Q: The target is the FAD assembly factor SdhE from Pseudomonadota.

Target sequence: MTTPEPSPEAPSLEDRLRRLKFRAWHRGTREADYMIGCFFDVHHANWGEAEIAWYEKLLDEEDVDILAWALGTLSVPDEYAGPLMDAFRKLDYVEIPH

Starting binder sequence: SKEEREKRKNDLIRLHFLLELIYEKNGLKDEDVRFYKSRFYKVMRSGDAKEFRSLVKEFRDFVEKNVPDPEKVLKVIDEALQ

This is the structural model for those sequences.
């Protein structure tokens, strides 16, 4: 039996980070890319499993909701509350190019 | 001060994203959105405190007149004036 293409049922941490970088920078609007992409770029070096899983789940949400949570126009769901959301809401990591 | 200039820059970034959210949800006129995005960027580069306060107050008035049920949005804007 054999062969080749086994399911990648447990992707490596490195593979998850690579996919997250792609997802973070391909939201479909410039503003969402810059908020979500910049946060990943600035913060991911300090992330372990829990932080990565948190961001993977957050990025399954609609960008309109993610932006509203970050800006405070919609209350943050309990499942996303915590230190990472607090950091996300600071917006001090955003660089908007000229 | 340097800290105040940095805070104003961060506030303008927040207001830039807030404008995009409002535009998406409420269908504001394209020319108004372009106007405020351009002004936010210009003031962000200048760092001028008078320009900042004038722009933020002008934007607040615009939101109050053009956005339905604007209270939560106005609260975010008012944080920039504190």

All structures and binding outcomes here are computed predictions, not measurements.

Does the candidate with binder mutations Asn10→Ser, Leu21→Tyr and Val73→Ala hold on to the target more tightly?

A: Seemingly not; its predicted grip loosens. In helix 1, Leu21 nestles among target Val64, Ala68, Leu71 and Thr73, whereas Asn10 and Val73 only graze the target. Tyrosine may be too bulky for that patch, but the candidate cannot be placed reliably and no single mutation can be blamed.

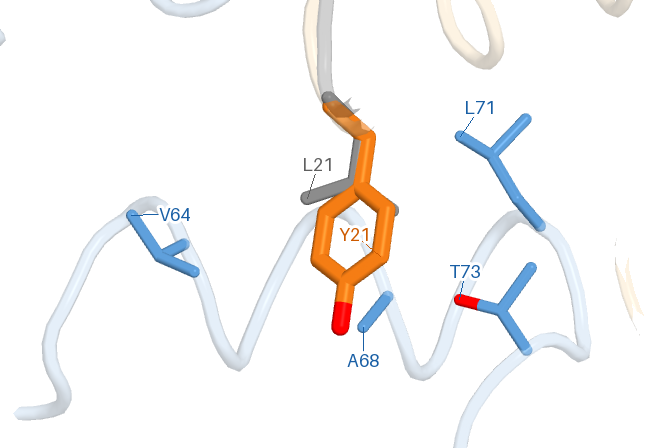
Leu21→Tyr overlaid on the earlier pose, with the old side chain gray, the new one orange, and target Val64, Ala68, Leu71 and Thr73 blue. Throughout, dashed lines are the polar contacts of just the one model drawn; only those that persist from model to model count as bonds in the text.

Q: What happens to binding with Leu18→Gln, in helix 1?

A: It is predicted to go down. Leu18 rests against target Leu71. Where the glutamine would sit is uncertain, but a polar amide is probably a poor partner for that hydrophobic side chain.

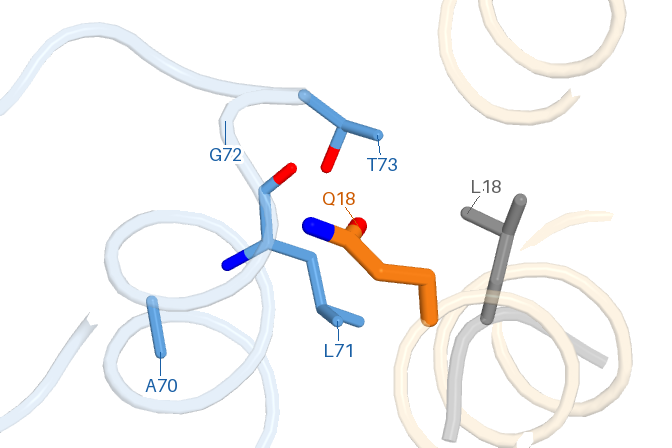
Leu18→Gln overlaid on the earlier pose, near target Leu71 and Thr73.

Q: Relative to the starting design, is the candidate with Ile13→Glu, Phe17→Tyr and Glu24→Lys a tighter or a looser binder?

A: Looser, by prediction. Originally Ile13 meets target Val94, Glu24 meets target Val64, and Phe17 lies among target Glu31, Met35, Leu71 and Val94. No dependable arrangement emerges for the candidate. Bringing a charge and a hydroxyl onto a largely nonpolar surface may be costly, though the effects cannot be separated.

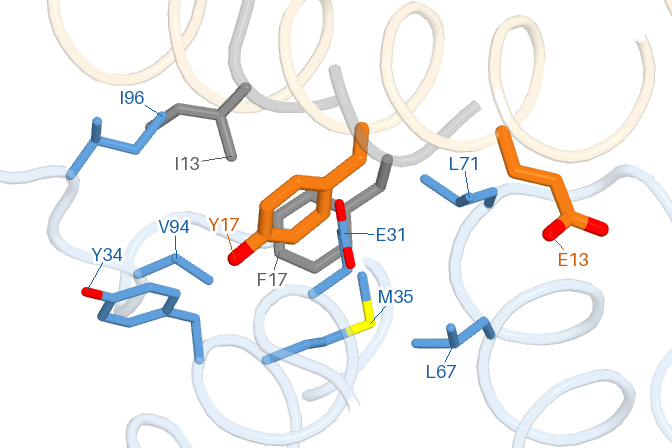
Phe17→Tyr and Ile13→Glu with target Glu31, Met35, Leu71 and Val94.

Q: Is the interaction likely to be reinforced by Arg14→Ile with Leu18→Glu?

A: No, it is predicted to be undermined, so the starting design stays. Arg14 lies against target Leu91 and hydrogen-bonds to the backbone of target Arg89, a bond the isoleucine side chain cannot make. The new contacts are unclear, but as with glutamine, a polar replacement for Leu18 may suit target Leu71 poorly.

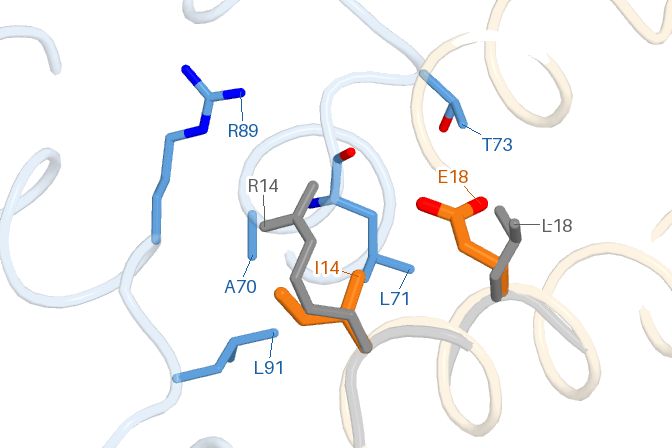
Arg14→Ile and Leu18→Glu overlaid on the earlier pose, near target Leu71, Arg89 and Leu91.

Q: Does the His16→Leu candidate grip the target more tightly?

A: Seemingly yes, by a large predicted margin, making it the best design so far. In helix 1, His16 hydrogen-bonds to target Glu31 and touches target Ile96, whereas leucine only brushes that glutamate. Elsewhere, binder Phe17 gains target Leu91, and binder Tyr41 gains target Ile96 and a hydrogen bond to target Arg30. Leucine may let its neighbours settle more closely, outweighing the lost bond.

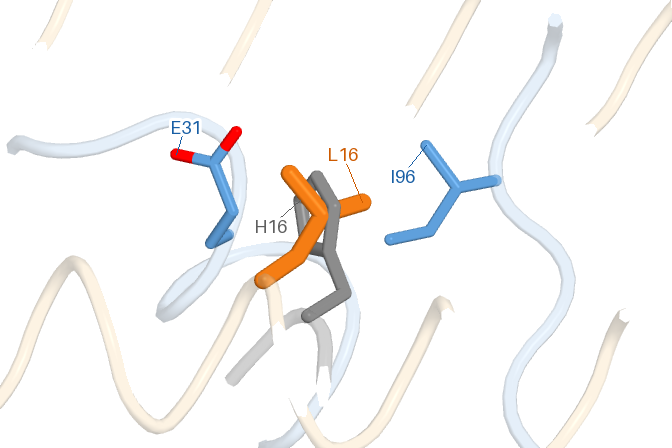
His16→Leu with target Glu31 and Ile96.

Q: With Leu16 carried forward, what does Arg14→Lys do to binding?

A: Predicted binding stays put, so the mutation is set aside. Arg14, which in this design bonds to the backbone of target Lys90, gives way to a lysine that keeps target Leu91 and adds target Leu71. Binder Ile13 also reaches target Ile96. The extra packing plausibly offsets the missing hydrogen bond.

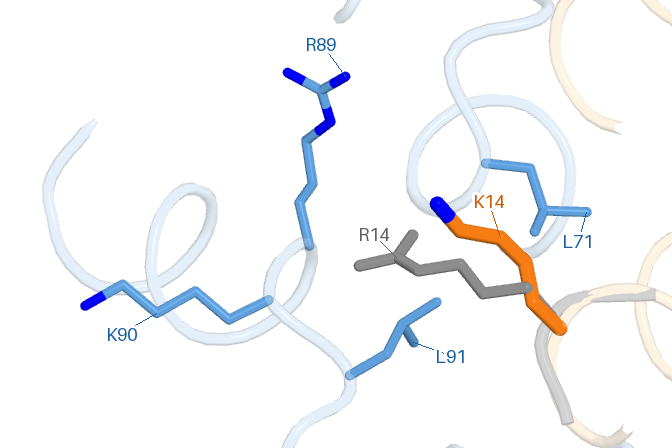
Arg14→Lys with target Leu71, Arg89, Lys90 and Leu91.

Q: Against the best design so far, is a candidate combining Arg14→Lys, Phe17→Trp and Leu21→Gln tighter or looser?

A: Far looser in the prediction, with no trustworthy bound structure. Phe17 and Leu21 together cover a broad hydrophobic surface that includes target Met35, Leu67 and Leu71. Since Arg14→Lys alone is neutral, the likely cause is tryptophan's bulk, glutamine's polarity or both.

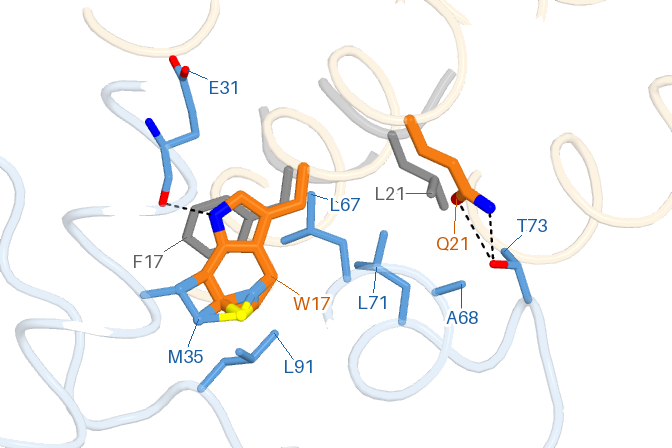
Phe17→Trp and Leu21→Gln with target Met35, Leu67, Ala68 and Leu71.

Q: Are Lys37→Tyr and Tyr41→Arg, in helix 2, likely to reinforce the interaction?

A: No, it is expected to remain as is, and neither is kept. Lys37's salt bridge to target Glu31 becomes a glancing tyrosine contact. Tyr41's hydrogen bonds to target Arg30 and Glu31 disappear, while the new arginine bonds to the backbone of target Pro97 but sits near the like charge of Arg30. Some packing is lost too, so the contacts do not readily explain the tie.

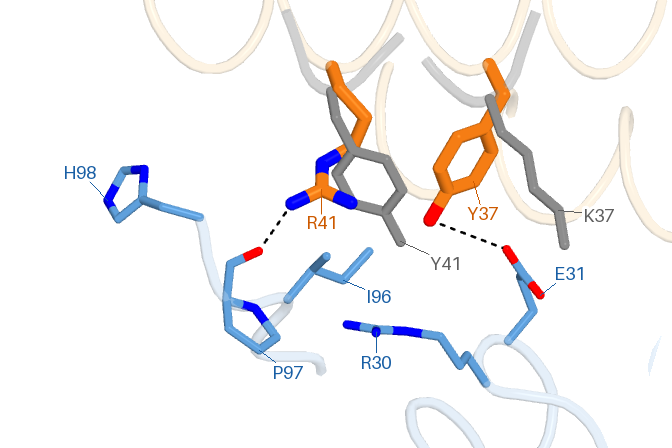
Tyr41→Arg and Lys37→Tyr with target Arg30, Glu31 and Pro97.

Q: Does the binder hold on more tightly with Glu31→Lys and Met44→Ile in its own helix 2?

A: Seemingly yes; predicted binding improves, and both are carried forward. Binder position 31 has no lasting target contact before or after, and isoleucine gives up Met44's contact with target His98. Binder Phe17 and Tyr41 now reach target Tyr34, and binder Ile13 reaches target Ile96, although other contacts go, including Tyr41's bond to target Arg30. The benefit looks indirect and cannot be assigned to either mutation.

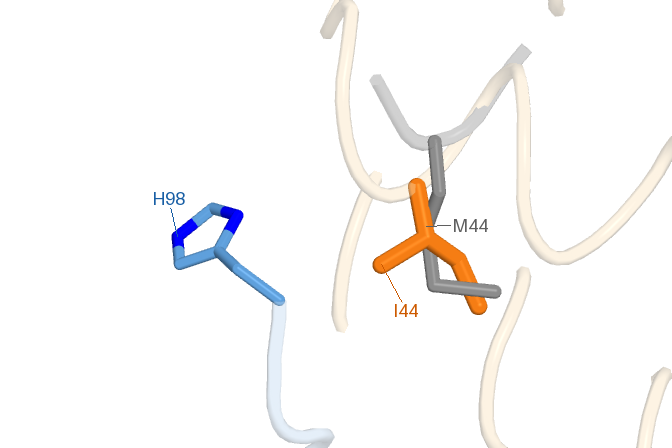
Met44→Ile with target His98.

Q: What happens to binding in the Arg45→Ile candidate?

A: It is expected to drop. From helix 2, Arg45 hydrogen-bonds to the backbone of target Pro97 and lies along target His98. Isoleucine merely skims that histidine, presumably because it lacks arginine's reach, and its side chain has no donor for the backbone carbonyl.

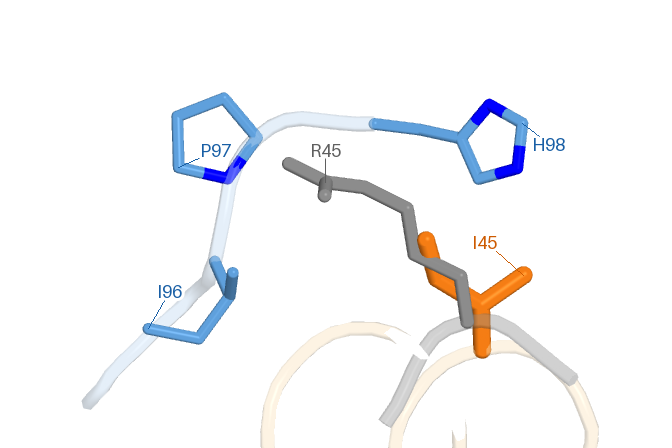
Arg45→Ile with target Ile96, Pro97 and His98.

Q: Is the Leu16→Val candidate tighter or looser than the best design so far?

A: Looser, as modelled. Both side chains contact target Glu31, but with valine, binder Tyr41 loses target Tyr34 and binder Arg45 loses its bond to target Pro97. Shorter, branched nearer the backbone and less suited to a helix, valine may support the surrounding interface less well.

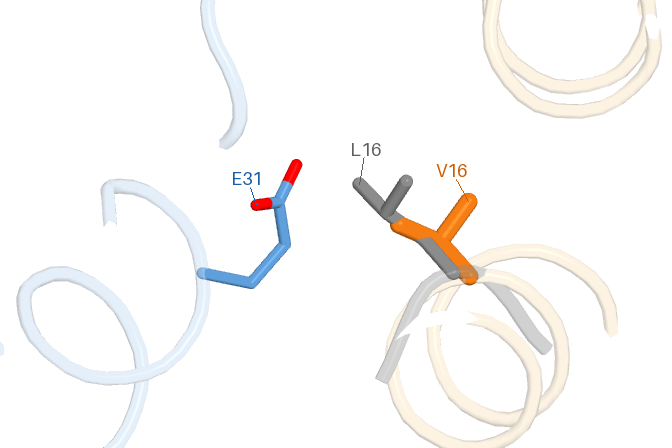
Leu16→Val with target Glu31.

Q: Is Arg14→Trp likely to strengthen the interaction?

A: No, it is predicted to weaken it greatly. Arginine's contacts with target Lys90 and Leu91 give way to an uncertain placement of the binder. Since lysine is tolerated here, the site may need a slim, flexible, positive side chain rather than a broad, rigid ring system.

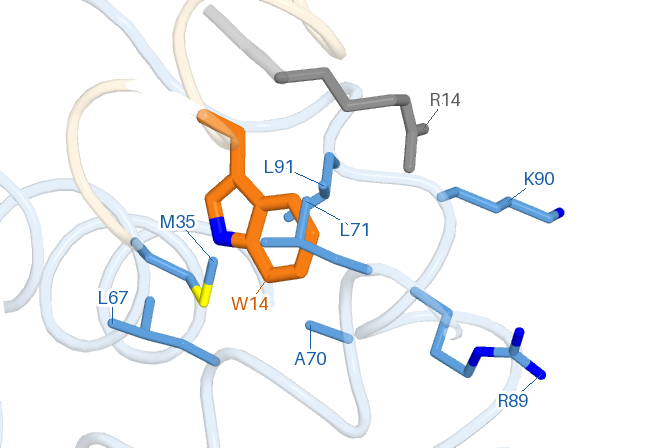
Arg14→Trp overlaid on the earlier pose, near target Leu71, Lys90 and Leu91.

Q: Does the Tyr41→Phe candidate hold the target more firmly?

A: Seemingly not; its computed grip loosens sharply. Removing the hydroxyl removes the hydrogen bond to target Glu31. The ring keeps target Ile96 but trades target Tyr34 for His98, and binder Ile13, Leu16 and Phe17 lose packing. The hydroxyl may anchor the ring, although the earlier tie with arginine here, alongside Lys37→Tyr, suggests another hydrogen-bond donor can sometimes serve.

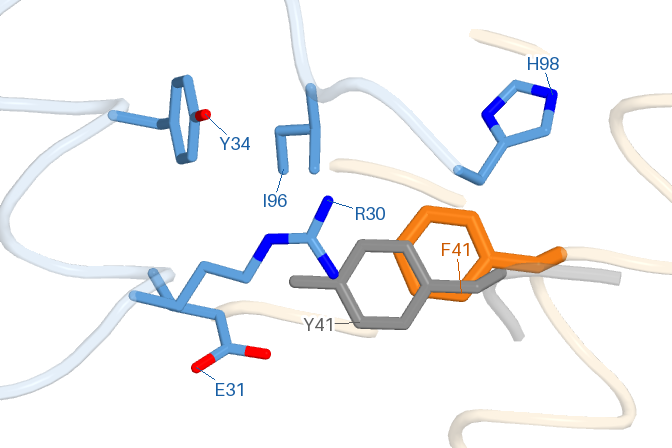
Tyr41→Phe with target Glu31, Tyr34, Ile96 and His98.

Q: How does binding respond to Arg14→Lys, Glu20→Gln and Glu24→Met together, all in helix 1?

A: It is predicted to go up, and this becomes the best design so far. Gln20 keeps the glutamate's contacts with target Thr29, Glu31 and Leu67 without holding a negative charge beside Glu31. Met24 lies against target Asp63 and Val64, where Glu24 hardly reaches the surface. Lys14 again meets target Leu71 and Leu91. Given its earlier neutral result, the gain probably comes from relieved repulsion, better packing or both.

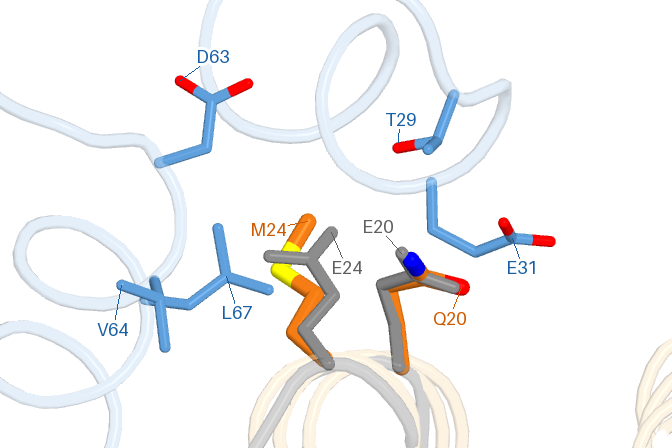
Glu20→Gln and Glu24→Met with target Thr29, Glu31, Asp63, Val64 and Leu67.

Q: Relative to that design, do Lys7→Arg and Arg53→Tyr make a tighter or a looser binder?

A: Neither; predicted affinity is about the same, and they are not kept. These positions, in helices 1 and 3, make no persistent contact with the target before or after, which probably explains the indifference.

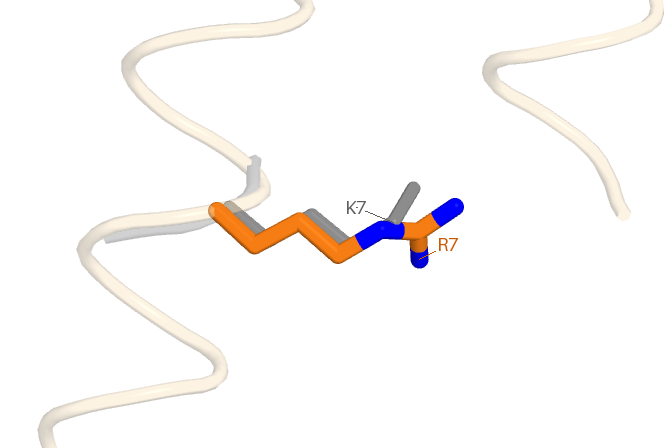
Lys7→Arg, with no target residue close enough to be drawn.

Q: Is the interaction likely to be reinforced by Ile44→Glu with Arg45→Met?

A: No, it is expected to suffer. Arg45's bond to the backbone of target Pro97 goes, and both new residues only brush target His98. Binder Lys9 gains a salt bridge to target Glu95, but packing shifts, with binder Ile13, Leu16 and Phe17 leaving target Ile96, Glu31 and Tyr34 respectively. The result for Arg45→Ile suggests that losing arginine contributes, though Glu44 may as well.

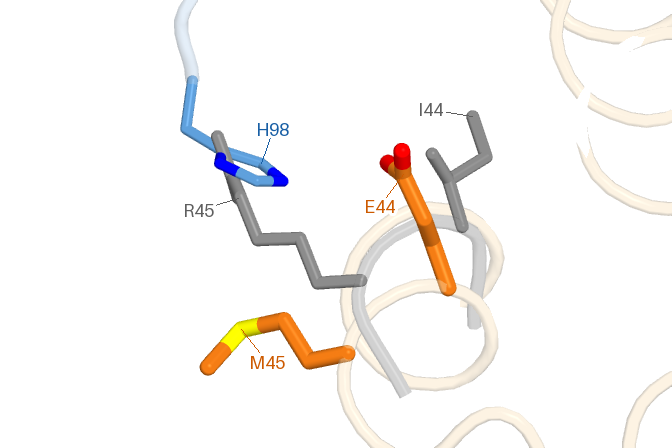
Arg45→Met and Ile44→Glu near target His98, with the old binder overlaid on the new pose.

Q: Which design comes out best overall?

A: The one carrying Arg14→Lys, His16→Leu, Glu20→Gln, Glu24→Met, Glu31→Lys and Met44→Ile. It is predicted to bind far better than the starting design, and its interface is modelled with confidence.

Final binder sequence: SKEEREKRKNDLIKLLFLLQLIYMKNGLKDKDVRFYKSRFYKVIRSGDAKEFRSLVKEFRDFVEKNVPDPEKVLKVIDEALQ

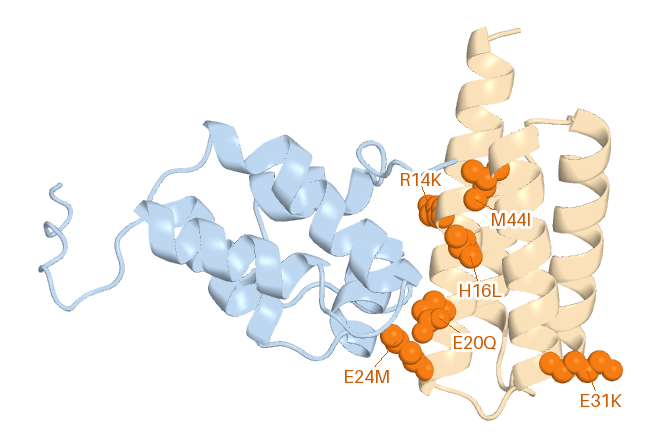
The whole final complex, with the target pale blue, the binder pale orange and the side chains that differ from the start as orange spheres.

Q: What does this target want from a binder?

A: The predictions favor a hydrophobic face on helix 1. Binder Phe17 and Leu21 form its centre, flanked by Ile13 and Leu18, and together they cover a surface that includes target Tyr34, Met35, Val64, Leu67, Leu71, Leu91 and Val94. Binder Met24 extends that face toward target Asp63. At binder position 16, leucine does better than histidine or valine, and position 14 suits lysine or arginine.

They also favor compatible polar partners around target Glu31: a neutral Gln20, a hydrogen-bonding Tyr41 and a salt bridge from Lys37, although the last two can be replaced together without a clear predicted cost. Binder position 45 prefers a long donor such as arginine that reaches the backbone of target Pro97.

Single mutations argue against glutamine at binder position 18, tryptophan at 14, phenylalanine at 41 and isoleucine at 45. Combined mutations suggest, less firmly, avoiding charge at 13, an acid at 20, and added bulk or polarity at 17 and 21.